Side-chain changes in a minibinder against a phage C2 domain-containing protein

The target is a C2 domain-containing protein from an uncultured Caudovirales phage, or possibly one domain of it.

Target sequence: MADVEKLHYKIGLSGTYWDKKPIYSILVNDQVKETRQIDTASDEVFFVEFDCEVLEGPCTLKIRLENKENPDTVTDDTTEEFVILKDMLLNIESVEIDEIDLGNLLFTAKFIGDDPSRPVLDKCKHLGWNGAWTLEFTSPFYIWLLENI

Starting binder sequence: HSKKKESKEELIEKIKELIEKLKSSKDPKEREEIMKEATKLIAKLKLVPPTQIAILKLANKKLAEAVKKGEDTDEIVKAYAKSLEKILEEIQ

This is the structural model for those sequences.
Amino acid sequence: MADVEKLHYKIGLSGTYWDKKPIYSILVNDQVKETRQIDTASDEVFFVEFDCEVLEGPCTLKIRLENKENPDTVTDDTTEEFVILKDMLLNIESVEIDEIDLGNLLFTAKFIGDDPSRPVLDKCKHLGWNGAWTLEFTSPFYIWLLENI
Amino acid sequence: HSKKKESKEELIEKIKELIEKLKSSKDPKEREEIMKEATKLIAKLKLVPPTQIAILKLANKKLAEAVKKGEDTDEIVKAYAKSLEKILEEIQ
């Protein structure tokens, strides 16, 4: 009845950190595909690959930072200027679906923090608090690509 | 001796003709042939980002699959034609 599309995802990530390593999750249509603590060096890029079936219609890809706490950001408290000395970030380096590098299409994604007092960020590829970077697309994926070329 | 070089304008006109032919075609095999040729010509211009060419090639692949399975090709063709028109508009 409803058509199913199998898509191949290849997602490039890195973590910026000085102490605790980031934990991330990747979700497709709100189903968790991977949750893992980064084991690469700070700022070292790694790739996550998987296949996932989606039904025709609206879809989401979410990438979450899960484990950030206040001490993971170190600021200079000696002045009124806000200066970050050390930080934890989850960095989204690339997203490829069915061998198509999404490139500028990633700028349509929104980052929504778990803390509602945080602003919703557009064009955010560096996640600095716990929350979900959300890319909306549709299935059939190639139709969505053609419509957004 | 010399080779005939197709100018940007000549290629664009050929592509515009293919788009109109594609919009009026109802034959799945003809649609497949038109889309293959249009993608070839737009790539030949070297004015279109490689990612957009890859998207058009993916659409060609999906059309070929639909033709082989005897599935409806209208949605693919409509989306492809609109995308190609947008690309031409941007490079002129």

All structures and outcomes here are computed predictions, not measurements.

The first variant of the binder is L56->V + K86->E. L56 in helix 3 and K86 in helix 4 both rest against target I149, and K86 also hydrogen-bonds to its backbone. The variant probably binds worse, according to the prediction. Both new residues only graze the target, suggesting that valine lacks the reach and glutamate cannot replace lysine as a hydrogen-bond donor.

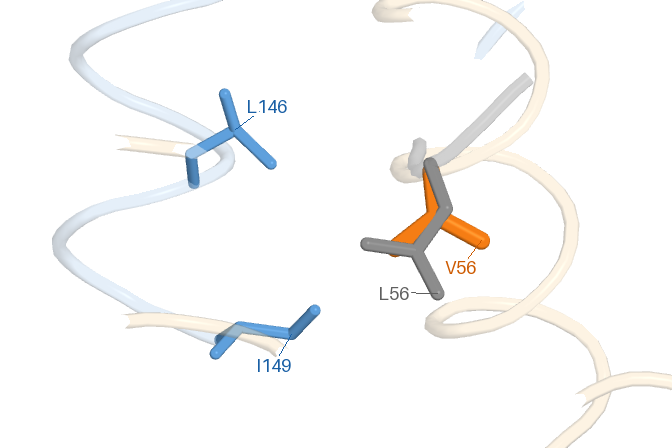
L56->V near target L146 and I149, with the old side chain gray, the new one orange and target residues blue. These views use one predicted model apiece and draw its polar contacts as dashes; the text goes by what most predictions agree on, which may be fewer bonds.

In A54->F + K62->V, the original alanine brushes target I100 and the lysine lies against target Y142. The predicted strength of binding shrinks sharply. F54 meets I100 and V62 still touches Y142, but binder E75 now sits near target E56, so charge repulsion may contribute.

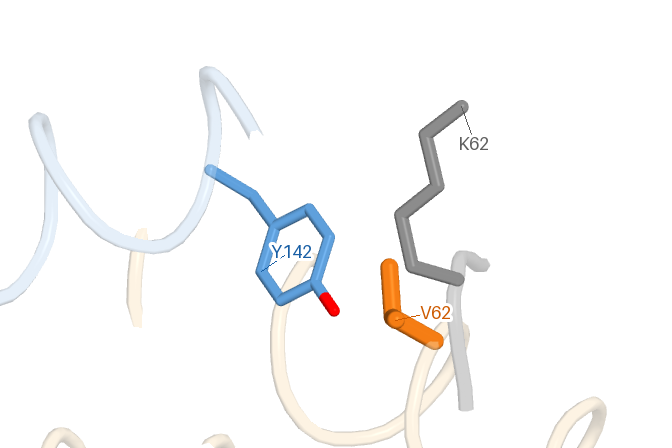
K62->V beside target Y142.

I55->H + K62->W + Y80->M replaces binder residues that contact target L145, L146 and I149 (I55), Y142 (K62) and, lightly, L146 (Y80). With these changes, predicted binding weakens greatly. No reliable binding arrangement emerges. A polar histidine in a hydrophobic patch or a bulky tryptophan could be responsible.

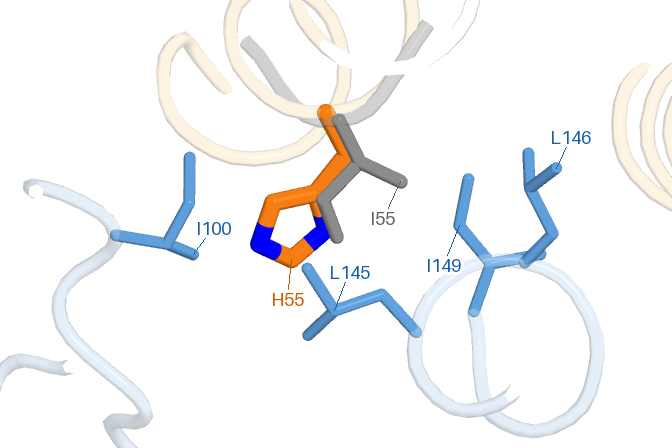
I55->H overlaid on the earlier pose, with target I100, L145, L146 and I149.

E75->R + Y80->M alters helix 4, where E75 touches target I143 and Y80 grazes target L146. The takeaway is that predicted binding improves, and this variant becomes the incumbent. R75 forms a salt bridge with target E56 and contacts target P140, while M80 settles against L146. Reversing the charge near E56 plausibly helps, though its effect is not isolated.

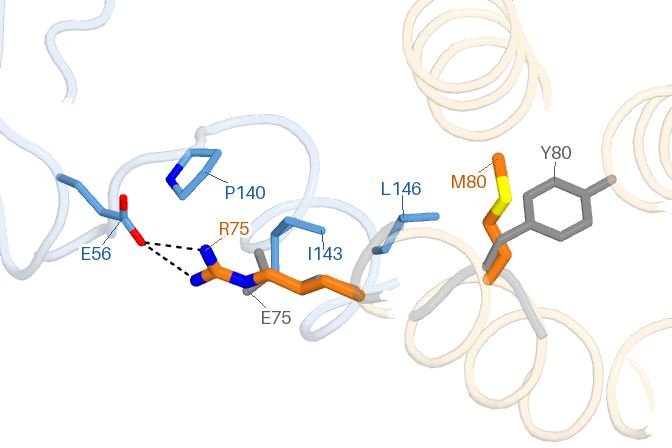
E75->R + Y80->M with target E56, P140, I143 and L146.

Next is I55->V + L56->E + S83->A. In the incumbent, all three touch target I149, I55 also meets target L145 and L146, and S83 hydrogen-bonds to the L146 backbone. For predicted binding, the combination is highly detrimental. V55 keeps its partners, but binder E56 disengages, A83 cannot make the hydrogen bond, and binder L58 and I87 lose contacts. Less hydrophobic coverage and the missing hydroxyl are likely costs.

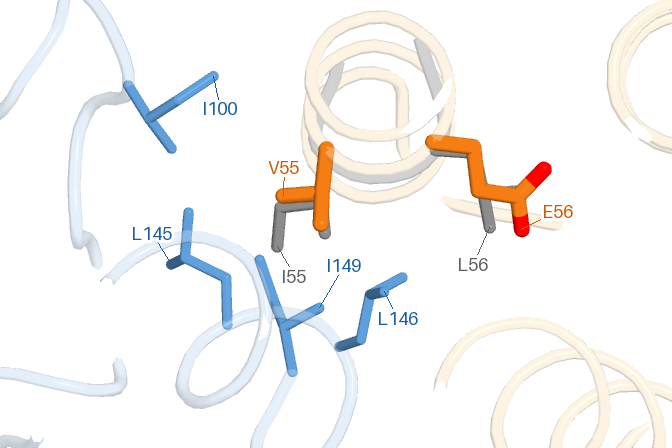
I55->V + L56->E with target I100, L145, L146 and I149.

In L58->I + K62->E + A79->Q, the original residues contact target I100 and Y142 (L58), Y142 (K62) and L146 (A79). Scoring suggests much poorer predicted binding. I58 loses Y142, E62 retains it, and Q79 extends to target E147. Branching at position 58 may fit poorly, and another carboxylate may not suit this acidic surface.

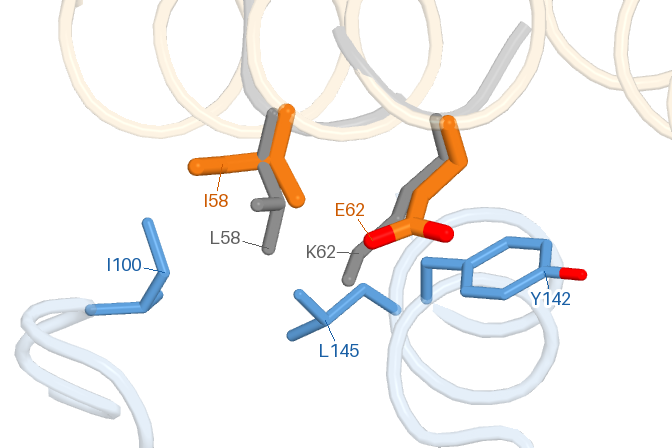
L58->I + K62->E with target I100, Y142 and L145.

A59->Q + I76->L + A79->E replaces two binder alanines facing target L146 and an isoleucine touching target Y142 and I143. The variant is predicted to bind far worse. It cannot be placed reliably on the target, perhaps because long polar side chains crowd L146.

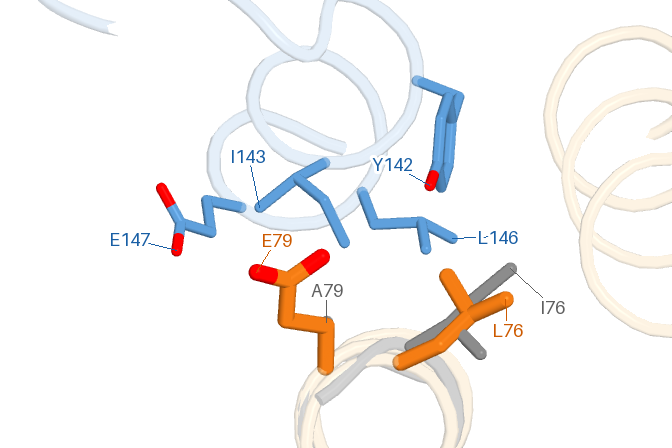
I76->L + A79->E overlaid on the earlier pose, with target Y142, I143, L146 and E147.

In T51->Q + Q52->H + A79->T, binder T51 grazes target D101, Q52 meets target I149 and A79 meets target L146. The predicted strength of binding grows, making this the incumbent. Q51 hydrogen-bonds to the backbone of target D101 and L102, H52 keeps I149, and T79 adds target I143. Glutamine's reach to the target loop may outweigh the contacts that fade at binder L56, R75 and S83.

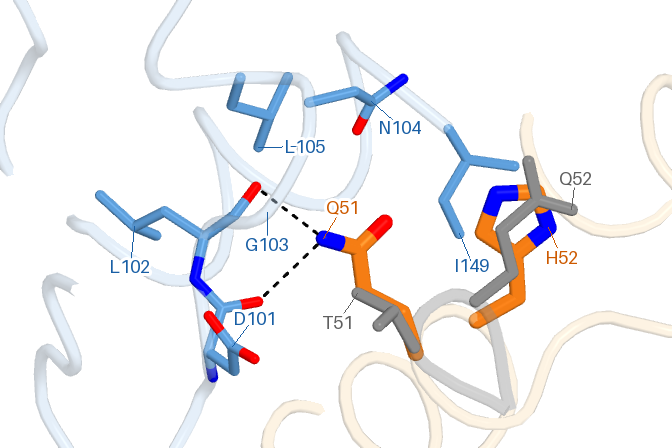
T51->Q + Q52->H with target D101 to L105 and I149.

A66->L + I76->L changes a helix 3 alanine with no persistent target contact and the isoleucine beside target Y142. With this pair, predicted binding improves, and both changes are carried forward. L66 makes no lasting contact, L76 keeps Y142, and binder T79 loses target I143, so the contacts do not explain the gain. The result does suggest that I76->L was not the main problem in its earlier combination.

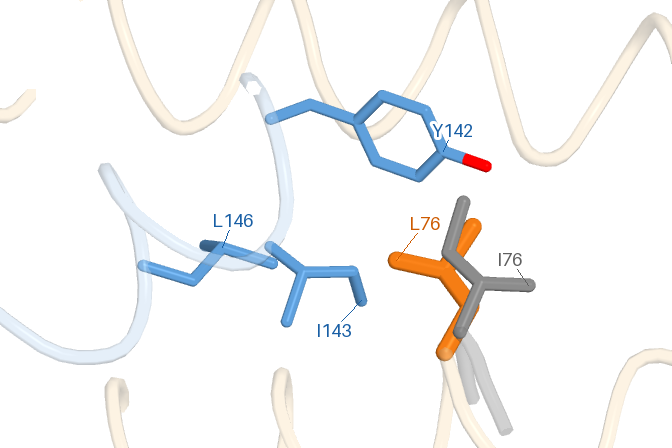
I76->L with target Y142, I143 and L146.

I15->L + K78->E changes residues in helices 1 and 4 that do not engage the target. Here, predicted binding holds steady, and the incumbent stays. Neither replacement engages it, although binder T79 regains target I143.

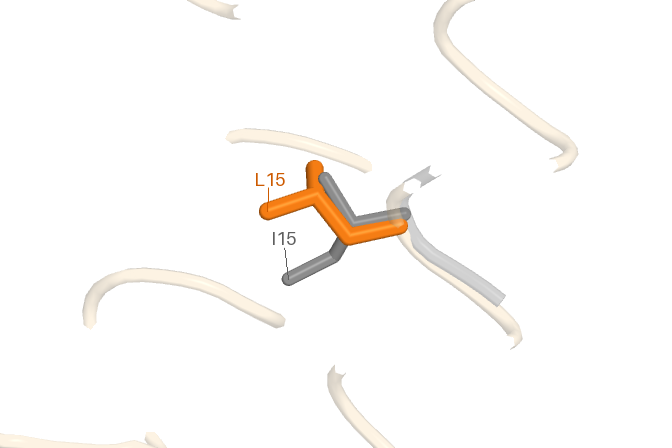
I15->L, with no target residue close enough to draw.

L41->N + K46->G affects helix 2 and the following loop, both at positions without stable target contact. For predicted binding, the pair is neutral and is not kept. The new residues also remain outside the interface.

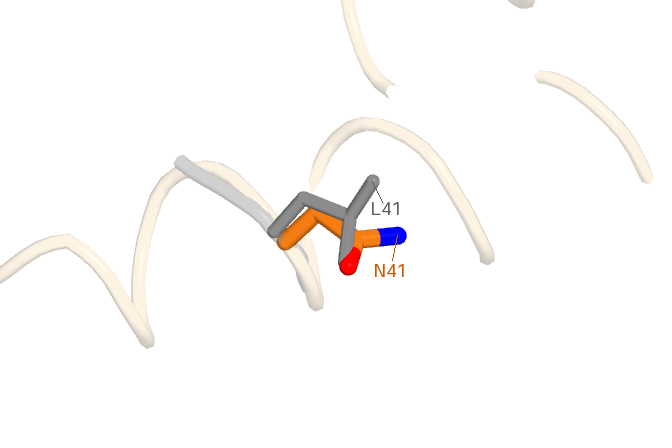
L41->N, with no target residue nearby.

In E9->K + M80->F, binder E9 is off the interface and M80 now only brushes target L146. Scoring suggests essentially unchanged predicted binding, so the incumbent remains. F80 rests against L146, and binder R75 and T79 pick up target I143, but these added contacts bring no clear benefit.

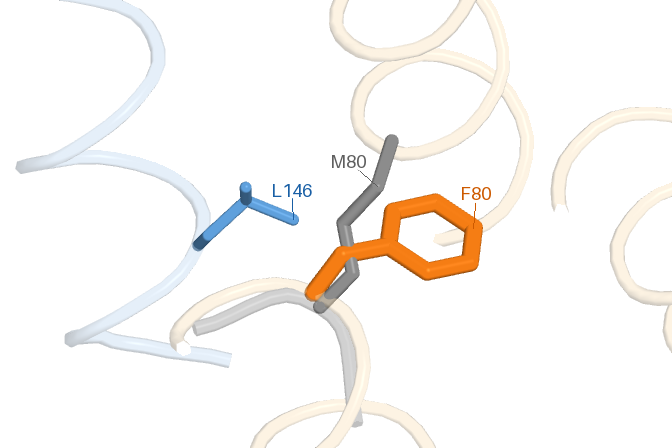
M80->F beside target L146.

L58->E + R75->W + K86->R replaces the leucine against target I100 and Y142, the arginine paired with target E56, and the lysine bonded to target I149. The variant is expected to bind far worse. The binder shifts position: E58 disengages, W75 meets target I100, D101 and I149, and R86 touches Y142 and forms salt bridges with target E5 and D98. These new interactions apparently cannot replace the original anchors.

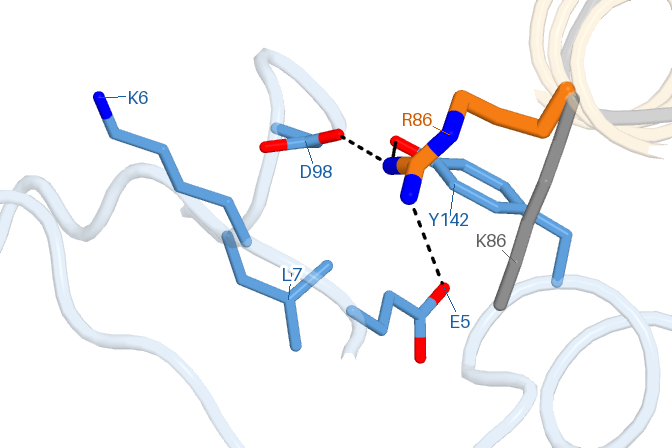
K86->R with the old binder overlaid on the new pose, near target E5, K6, L7, D98 and Y142.

In Q51->E + L56->G + R75->Q, binder Q51 bonds to target D101 and L102, L56 skims target L146 and I149, and R75 pairs with target E56. The predicted strength of binding falls steeply. None of the replacements holds a contact, binder S83 loses its hydrogen bond and I87 loses I149. Glutamate may be repelled by D101, glutamine cannot form a salt bridge, and glycine may loosen helix 3.

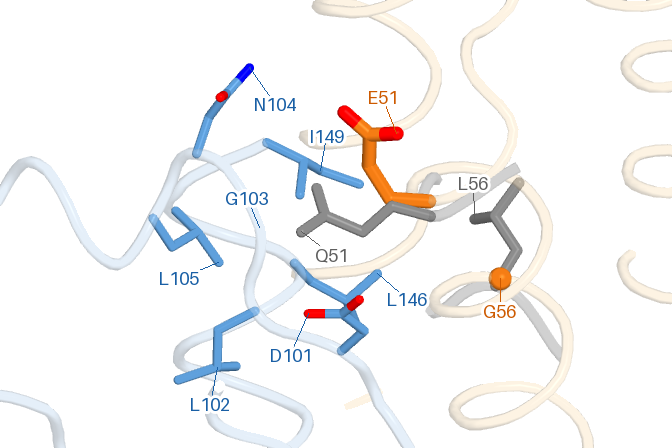
Q51->E + L56->G with target D101 to L105, L146 and I149.

I55->Y + K62->L + L76->A changes the isoleucine against target L145, L146 and I149 and two residues touching target Y142. With these changes, predicted binding weakens greatly. Y55 gains target I100 and L105 but loses L146, while L62 and A76 keep Y142. Other helix 3 residues gain contacts, yet binder Q51 loses its hydrogen bonds, suggesting that the large ring displaces the helix.

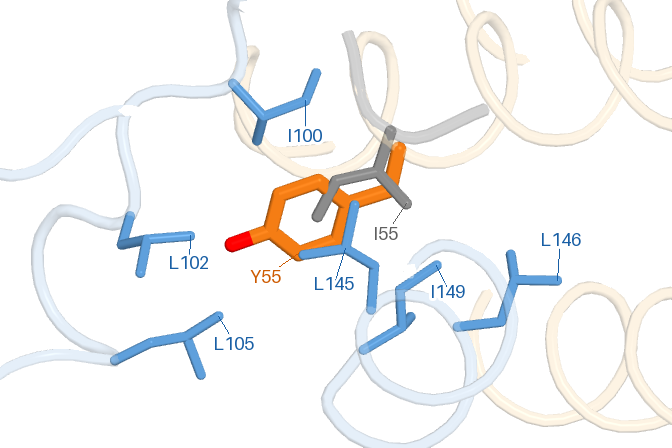
I55->Y with target I100, L102, L105, L145, L146 and I149.

In K62->E + T79->Y, the lysine contacts target Y142 and the threonine target L146. The takeaway is that predicted binding deteriorates. E62 keeps Y142, and Y79 spreads across target I143, L146 and E147. The added negative charge, the bulk at position 79 or both may be responsible.

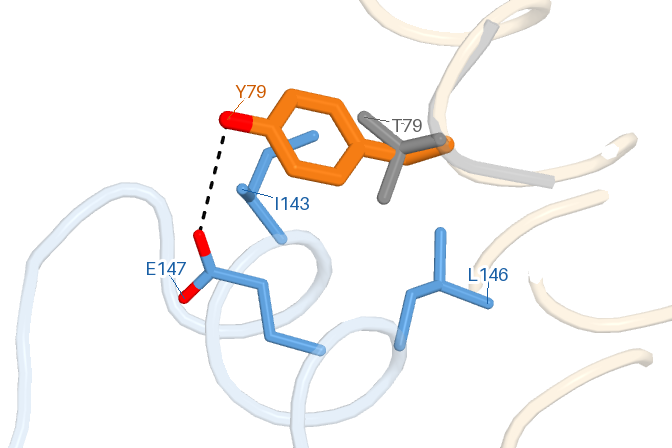
T79->Y with target I143, L146 and E147.

H1->G + E89->K changes residues near the binder's two ends, neither in sustained contact with the target. For predicted binding, the pair is neutral and is not adopted. The replacements likewise stay clear of the interface.

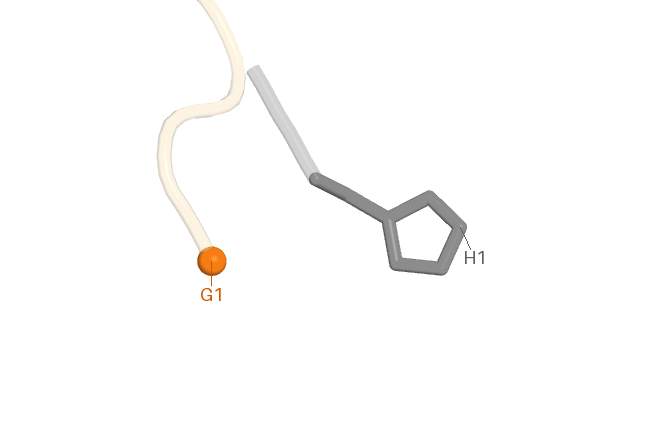
H1->G with the old binder overlaid on the new pose and no target residue nearby.

The best design is therefore the incumbent carrying T51->Q + Q52->H + A66->L + E75->R + I76->L + A79->T + Y80->M. It is predicted to bind far better than the starting binder, with a confidently modelled interface.

Final binder sequence: HSKKKESKEELIEKIKELIEKLKSSKDPKEREEIMKEATKLIAKLKLVPPQHIAILKLANKKLAELVKKGEDTDRLVKTMAKSLEKILEEIQ

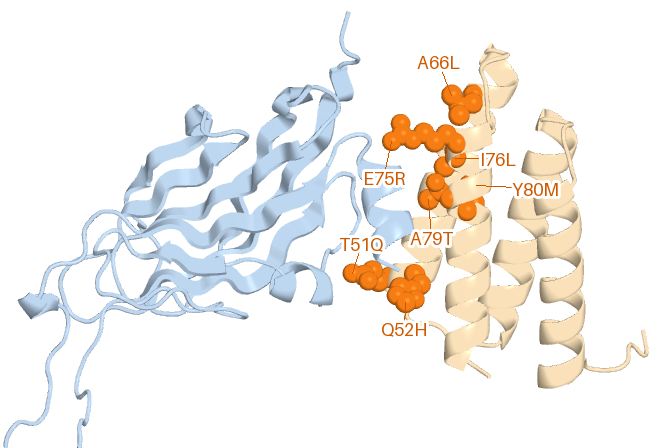
The final complex, with the target pale blue, the binder pale orange and side chains that differ from the start as orange spheres.

Because every variant combines changes, preferences at single positions are inferences. The predictions favor a close fit of helices 3 and 4 against the hydrophobic patch formed by target I100, Y142, L145, L146 and I149. On the binder, this means aliphatic I55, L58, L76 and I87, small A59 and T79, H52 beside I149, and the long K62 side chain along Y142. Around that core, they favor hydrogen-bond donors to the target backbone (Q51 to D101 and L102, S83 to L146, K86 to I149) and positive R75 opposite target E56.

The predictions disfavor new acidic residues at the interface, rings at binder position 55, and long or bulky side chains at 59 and 79. Every variant replacing binder I55, L56, L58 or K62 also fares worse. Changes confined to positions outside the interface make little predicted difference, and extra contacts are no reliable gain, particularly when they come at the expense of these anchors.